The target is a DUF4145 domain-containing protein from Pseudomonadota, possibly a single domain of the full protein. Its binding site is a largely helical surface that mixes nonpolar side chains with polar and charged ones.

Target sequence: MPSDCKKDYNEAREIAASSARGAAALLRLCLQRLMPHLNAEGNNINENIKDLVKKGLSPEIQQALDYVRVIGNEAAHPGTISLEDNPDVVNSLFQLINFIVEDRIARPKKIATMFGSLPKGARDSVAKRDG

Starting design, a 79-residue minibinder: SEEEELEARLRKLKAESKRKIRETEEMGPEARRKVLEDLQRRLDRIKAEYKAKGVKPTPSQRIIIILIKLPILIALAAL

Backbone model:
Amino acid sequence: MPSDCKKDYNEAREIAASSARGAAALLRLCLQRLMPHLNAEGNNINENIKDLVKKGLSPEIQQALDYVRVIGNEAAHPGTISLEDNPDVVNSLFQLINFIVEDRIARPKKIATMFGSLPKGARDSVAKRDG
Amino acid sequence: SEEEELEARLRKLKAESKRKIRETEEMGPEARRKVLEDLQRRLDRIKAEYKAKGVKPTPSQRIIIILIKLPILIALAAL
């Protein structure tokens, strides 16, 4: 998880038992800060998701992003879904963000690190092939 | 394999759940609740099969489970 995103995520964890609505809103802010790390362009989360879809984002990741965006927005408006009565919803948002970070940031970093630890000849061979 | 069969059943339920949630928007609340609760039971049965077979869902399979569960919960909460 990028360090600037960690603050919102950790605060959401700390308050989730006391304020499910607050946690969901913080997870949306976490998602907003995450978008540049996913190389998303656009002026808001919805435009960011649209850009990532154009760039070949998988349907599962797109759906996960949309749920965090929509539910996080609903949490900021009184009189909507009671997240306190539905704690599995907030718990699911944490799991969706964790999956997004693992799939789109952590796993690519692990693959790049493994590739960088190959002998120089093997790295040069792959680079020439892909050109 | 058992893992591939369980994933195929998850993906089939995901598509069916999406369709039924859409198709039932015009139903009365009690009729819609019965459809949504049936979808929950069907998901629970697949999750129970993972446990019974001693198979741990992969990260991708866990996300599919959440993407089935969330729309059902949201629709039930709106009733």

The binder lays its third helix along the target's Tyr67, Val89, Leu96 and Phe99, while its first helix reaches the target's Glu60 and Gln63. All structures and binding effects here are computed estimates, untested by experiment. Each candidate applies swaps to the working design, the best binder so far, and is compared with it.

## Candidate 1: R62G

The binder's Arg62, early in helix 3, has no steady contact with the target. R62G is predicted to be highly beneficial for binding, and it enters the working design.

Gly62 only grazes the target's Phe99, but its neighbors adjust. The binder's Pro59 now meets the target's Glu102 and Asp103, and the binder's Ile63 trades Leu96 for Ile100. Removing a long side chain probably lets this end of the helix settle closer.

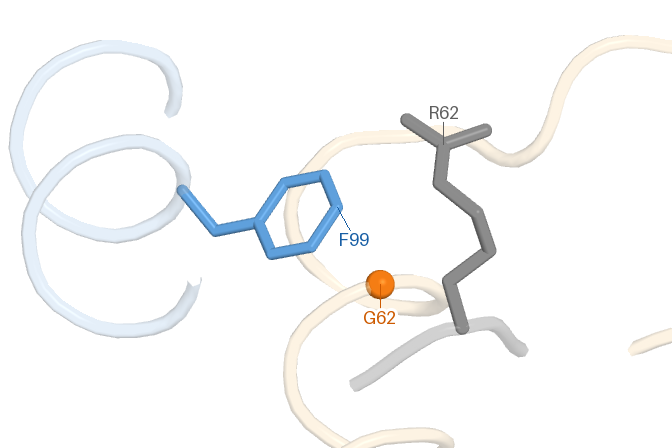
R62G beside the target's Phe99, with the old side chain in gray, the new in orange and target residues in blue. Only one of the repeated predictions is pictured each time, with dashes for its possible hydrogen bonds; the text counts only contacts that most of the models share.

## Candidate 2: I63Q/L67N/L70Q/A78S

The binder's Ile63 touches the target's Glu60, Phe99 and Ile100; its Leu67 touches Glu60, Gln63 and Tyr67; and its Leu70 touches Tyr67, Val89 and Ser92. Its Ala78 has no steady partner.

The variant is predicted to lose much of its affinity, and no reliable binding arrangement emerges. Three nonpolar contacts become amides, which are costly to bury without hydrogen-bond partners, a likely cause.

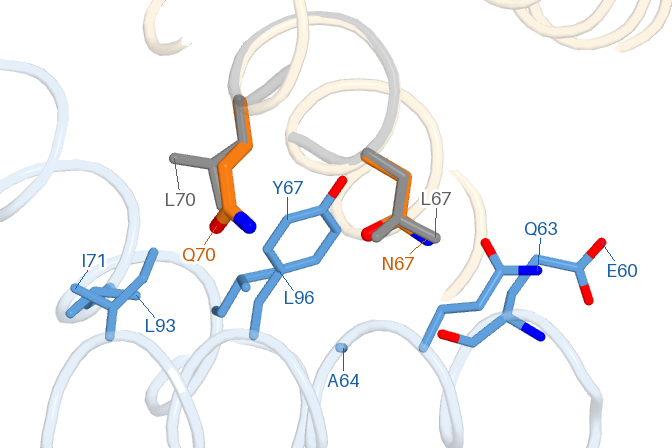
L70Q and L67N, overlaid on the earlier pose near the target's Gln63, Tyr67 and Ile71.

## Candidate 3: R11E/P59A/L73F/I74L

The binder's Arg11 forms a salt bridge with the target's Glu60. Its Pro59 rests on Glu102 and Asp103, its Leu73 on Asp88 and Val89, and its Ile74 brushes Tyr67, Ile71 and Ile81.

Against the target, this variant is expected to perform far worse than the working design. The binder shifts: its Phe73 reaches the target's Ile81, Asn86 and Val89, and its Leu74 meets Tyr67 and Val70, but its Glu11 and Ala59 lose their partners. Replacing a salt bridge with like charges plausibly contributes.

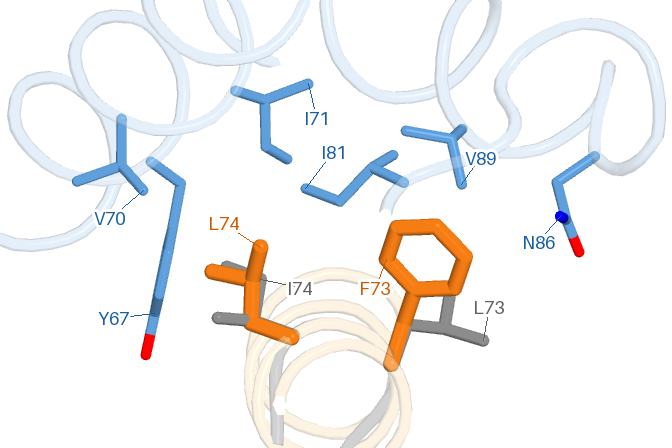
L73F and I74L near the target's Tyr67, Ile81 and Val89, with the old binder overlaid on the new pose.

## Candidate 4: I66N/L70A/P71V/A78L

The binder's Ile66 sits against the target's Ser92, Gln95, Leu96 and Phe99. Its Leu70 and Pro71 share the target's Tyr67, while its Ala78 has no regular contact.

Versus the working design, the variant is predicted to be much the weaker binder, and the model cannot place it confidently. Making position 66 polar while shortening position 70 probably strips away central hydrophobic packing.

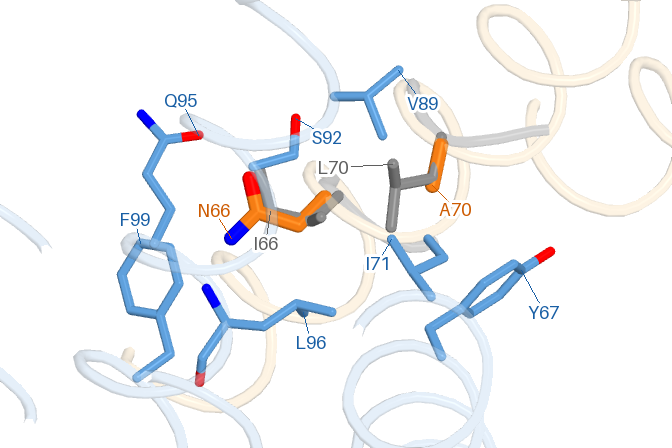
L70A and I66N, overlaid on the earlier pose near the target's Tyr67, Val89 and Leu96.

## Candidate 5: E3D/K14Y/I46L/I63A

The binder's Lys14 hydrogen-bonds to the target's Gln63, and its Ile63 contacts Glu60, Phe99 and Ile100. Its Glu3 and Ile46 lack steady partners.

The prediction classes this combination as strongly affinity-reducing. The binder docks differently, with its Tyr14 hydrogen-bonded to the target's Asp88 and its Ala63 against Leu83. Losing both a polar anchor and nonpolar bulk may undo the original fit.

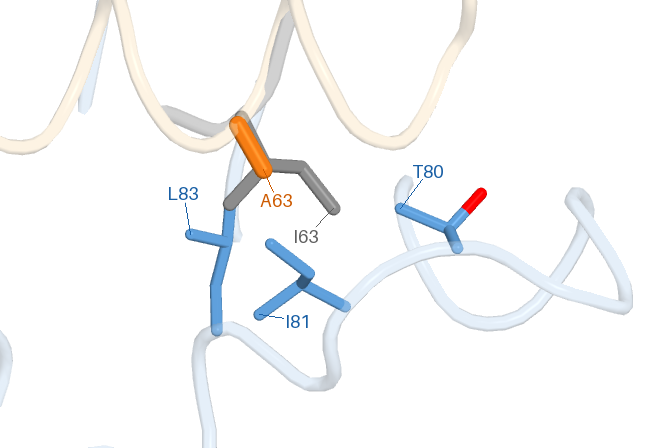
I63A near the target's Thr80, Ile81 and Leu83, with the old binder overlaid on the new pose.

## Candidate 6: A77Q

The binder's Ala77, late in helix 3, lies against Ile81 in a target loop. In the model, A77Q performs worse than the working design.

Gln77 instead touches the target's Ser82 and hydrogen-bonds to its backbone, while the binder's Pro59 picks up Arg107. A hydrogen bond at an exposed edge competes with water, so it may not repay the lost nonpolar contact.

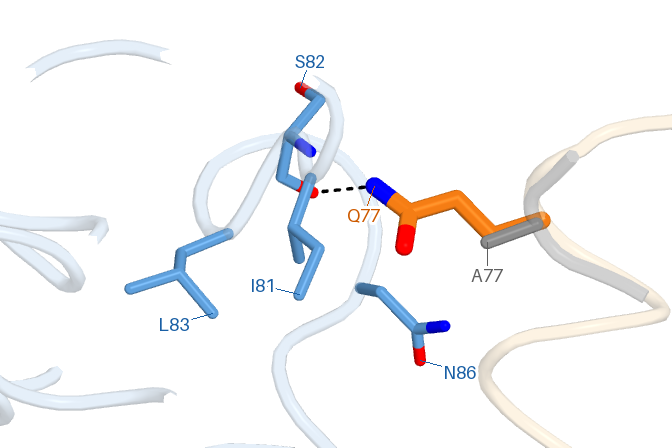
A77Q beside the target's Ile81, Ser82 and Asn86.

## Candidate 7: I66V

The binder's Ile66 contacts the target's Ser92, Gln95, Leu96 and Phe99. Applied to this binder, I66V is predicted to be roughly neutral, so the working design stays unchanged.

Val66 keeps the same partners, and the binder's Lys69 gains a hydrogen bond to the target's Gln95. Valine is branched and nonpolar like isoleucine, and the missing carbon appears dispensable.

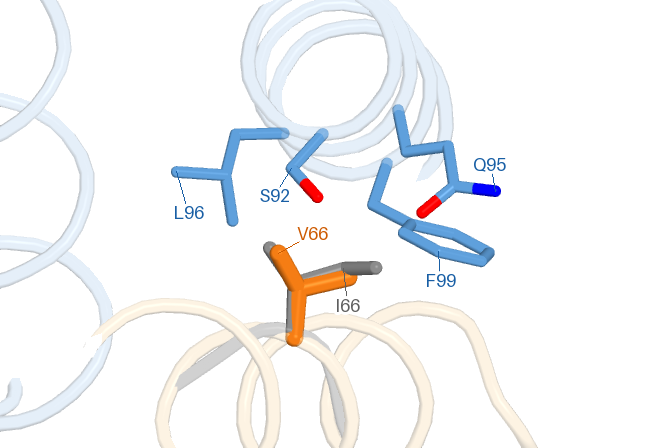
I66V among the target's Ser92, Gln95, Leu96 and Phe99.

## Candidate 8: K14L/P59Y/I66H/A77Y

These swaps replace the binder's Lys14 at the target's Gln63, its Pro59 at Glu102 and Asp103, its Ile66 at Leu96 and Phe99, and its Ala77 at Ile81.

The variant loses affinity sharply in the prediction and finds no convincing placement. Leucine cannot supply lysine's hydrogen bond, and three aromatic rings may crowd places that held compact side chains.

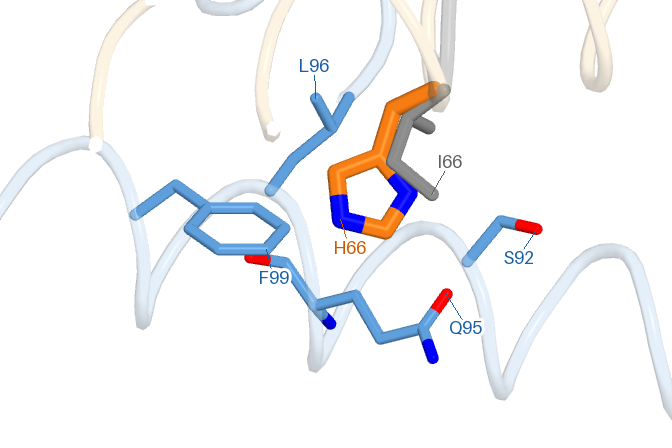
I66H, overlaid on the earlier pose near the target's Gln95, Leu96 and Phe99.

## Candidate 9: P59W

The binder's Pro59 lies at the start of helix 3, against the target's Glu102 and Asp103. P59W is expected to perform far worse than the working design.

Trp59 keeps both partners and adds the target's Phe99. The binder's Ile63 exchanges Ile100 for Ile61, and its Leu70 gains Ile71. The added contacts do not explain the loss; perhaps the large ring disturbs the seating, or proline's rigidity helps start the helix.

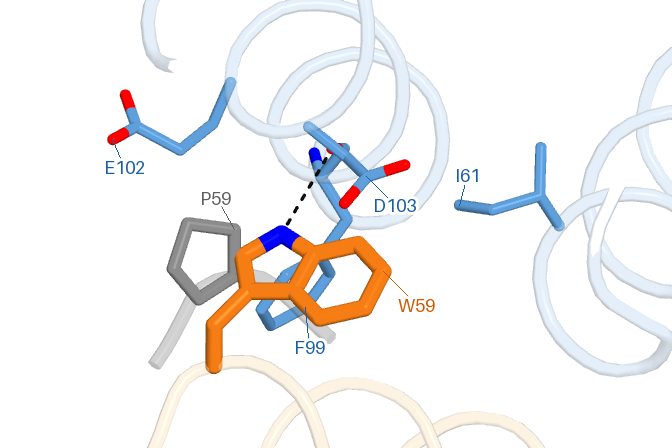
P59W beside the target's Phe99, Glu102 and Asp103.

## Candidate 10: I64N

The binder's Ile64, in helix 3, only skims the target's Glu60. Versus the working design, I64N is computed to be a far weaker binder, with no dependable docking.

So light a contact hardly accounts for this. Isoleucine may instead support the binder's own fold, which polar asparagine, a poor helix former, could unsettle.

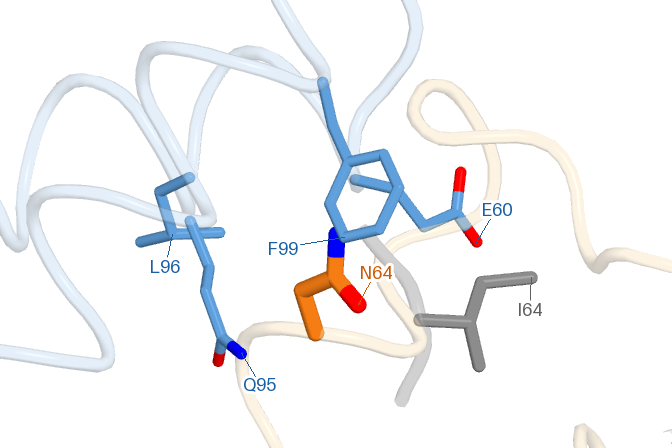
I64N, overlaid on the earlier pose with the target's Glu60, Leu96 and Phe99.

## Candidate 11: A8E/K51E/I66V/L79I

The binder's Ala8 in helix 1, Lys51 in helix 2 and Leu79 at the chain's end have no steady target contacts. Its Ile66 occupies the patch around the target's Leu96 and Phe99.

The prediction classes this set as affinity-enhancing, and all four swaps enter the working design. Val66 keeps the old partners, and the other three positions remain unengaged. The binder's Lys69 hydrogen-bonds to the target's Gln95, and its Leu70 gains Ile71. Both contacts have appeared before without improvement, and I66V alone is about neutral, so the gain has no clear source. Reduced positive charge on the binder is one possibility.

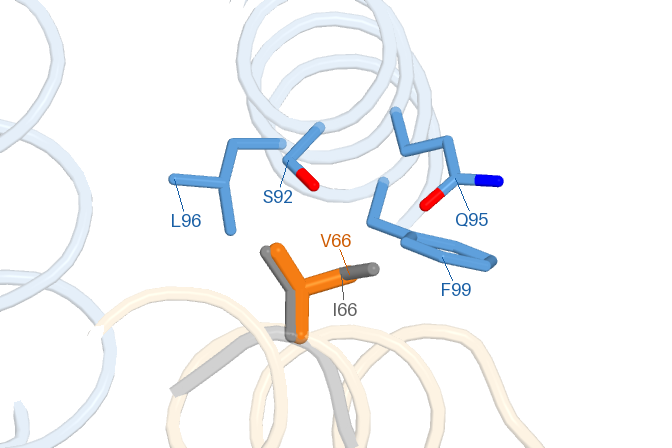
I66V with the target's Ser92, Gln95, Leu96 and Phe99.

## Candidate 12: V66F/L67W/P71V/L73H

The binder's Val66 faces the target's Leu96 and Phe99, its Leu67 and Pro71 touch Tyr67, and its Leu73 covers Asp88 and Val89.

Against the target, the variant fares far worse in the model, and its position is unresolved. Phenylalanine and tryptophan are hydrophobic, but side by side they may be too bulky for this surface.

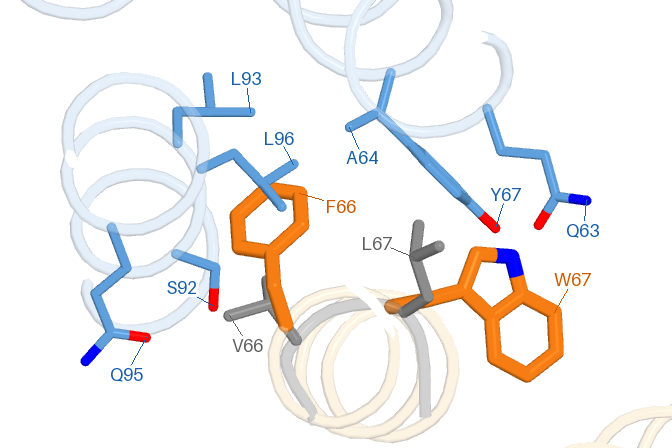
V66F and L67W, overlaid on the earlier pose near the target's Gln63, Tyr67 and Leu96.

## Candidate 13: T58E/S60M/G62V/A77V

The binder's Thr58, Ser60 and Gly62 lightly touch the target's Arg107, Asp103 and Phe99, respectively, and its Ala77 rests on Ile81. Together, these swaps are predicted to be severely detrimental to binding.

The binder's Glu58 has no steady partner, its Met60 meets the target's Glu60 and Phe99, its Val62 grazes Gln95, and its Val77 moves to Asn86. Its Pro59 gains Phe99, but its Ile63 loses Glu60, its Val66 loses Phe99, and its Lys69 releases Gln95. Added bulk near the helix start may pry the established contacts apart.

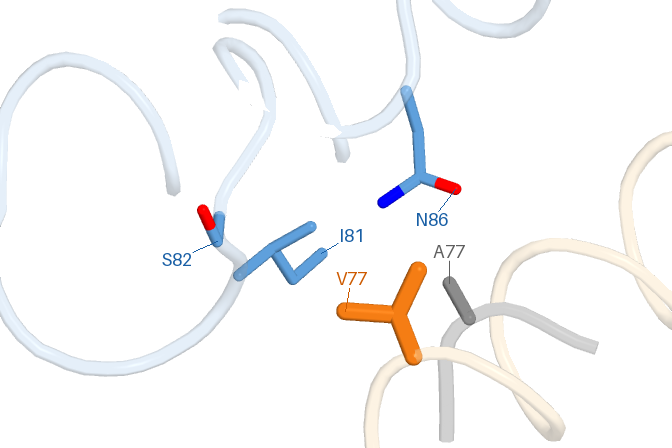
A77V beside the target's Ile81, Ser82 and Asn86.

## Candidate 14: I63L/L67M/L70R/L73Q

The binder's Ile63, Leu67, Leu70 and Leu73 form a nonpolar stripe running from the target's Phe99 past Tyr67 to Val89.

The variant is expected to suffer a large loss of affinity, and no trustworthy complex forms in the model. The first two swaps are conservative, so suspicion falls on the others, especially a charged arginine facing the target's Tyr67, Ile71 and Val89. None is tested alone.

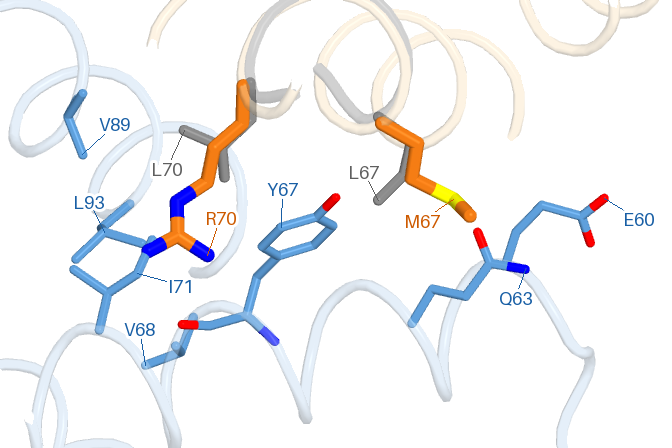
L70R and L67M, overlaid on the earlier pose near the target's Tyr67, Ile71 and Val89.

## Candidate 15: R11Q/P59Q/L73F/A77R

The binder's Arg11 pairs with the target's Glu60, its Pro59 meets Glu102 and Asp103, its Leu73 meets Asp88 and Val89, and its Ala77 meets Ile81.

This variant is predicted to perform far below the working design, with no well-defined docking. Giving up the salt bridge while enlarging residues at both ends of helix 3 may weaken several anchors at once.

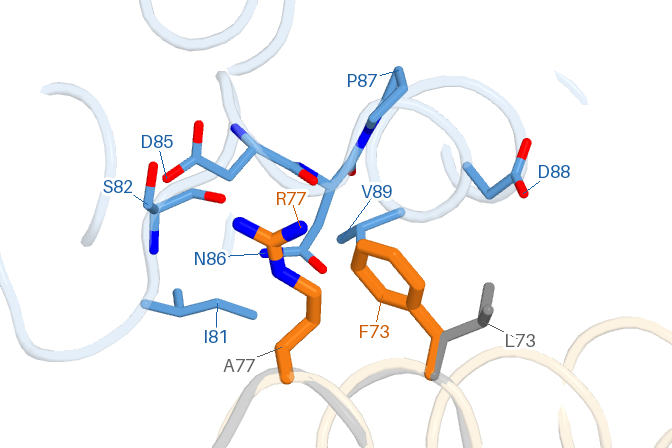
L73F and A77R, overlaid on the earlier pose near the target's Ile81, Asp88 and Val89.

## Candidate 16: P59N/G62P/L73A/A77I

The binder's Pro59 and Gly62 sit by the target's Glu102 and Phe99, respectively, while its Leu73 and Ala77 touch Val89 and Ile81.

Versus the working design, the variant is modeled as much the weaker binder and cannot be positioned reliably. Proline at 62 could distort the helix, while alanine at 73 probably leaves the target's Val89 less covered.

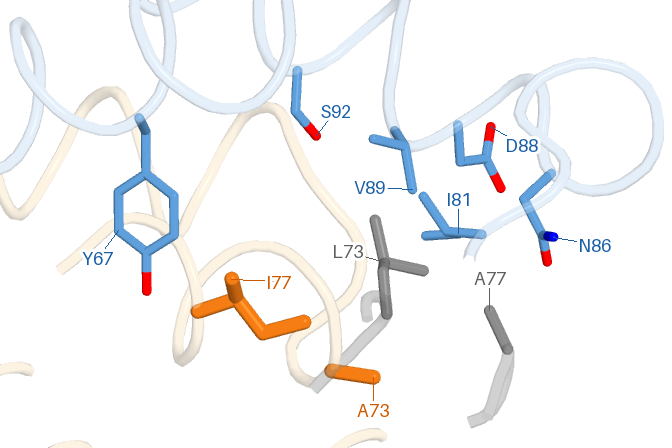
A77I and L73A, overlaid on the earlier pose near the target's Ile81, Asp88 and Val89.

## What the target asks of a binder

The best design overall is candidate 11, carrying A8E/K51E/R62G/I66V/L79I. It has a confidently modeled interface and is predicted to bind far better than the starting design.

Final sequence: SEEEELEERLRKLKAESKRKIRETEEMGPEARRKVLEDLQRRLDRIKAEYEAKGVKPTPSQGIIIVLIKLPILIALAAI

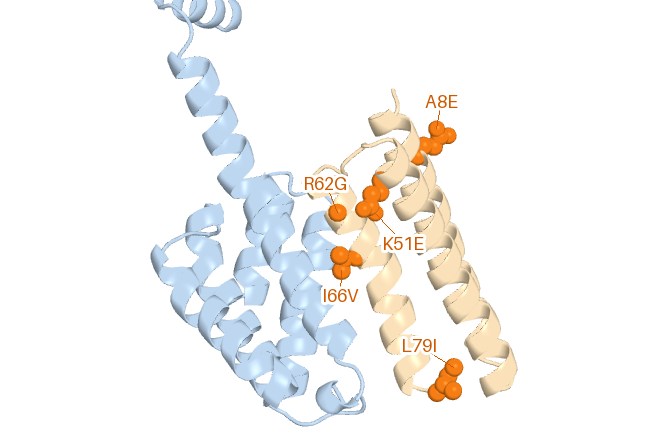
The final complex, with the target in pale blue, the binder in pale orange and side chains changed from the start as orange spheres.

The predictions favor an aliphatic face on the binder's third helix: Ile63 against the target's Phe99 and Ile100, valine or isoleucine at 66 against Leu96, Leu67 and Leu70 around the target's Tyr67, and Leu73 on Val89. The binder's Pro71 and Ile74 also touch Tyr67. At the rim, the binder's Arg11, Lys14 and Lys69 supply polar partners for the target's Glu60, Gln63 and Gln95. Most of these preferences rest on contacts and grouped swaps, so individual contributions remain uncertain.

Single swaps give firmer guidance, favoring glycine at binder position 62, proline at 59, isoleucine at 64 and alanine at 77. Overall, the predictions argue against polar or charged residues in the nonpolar stripe, large rings in its center, and added bulk at either end of the helix.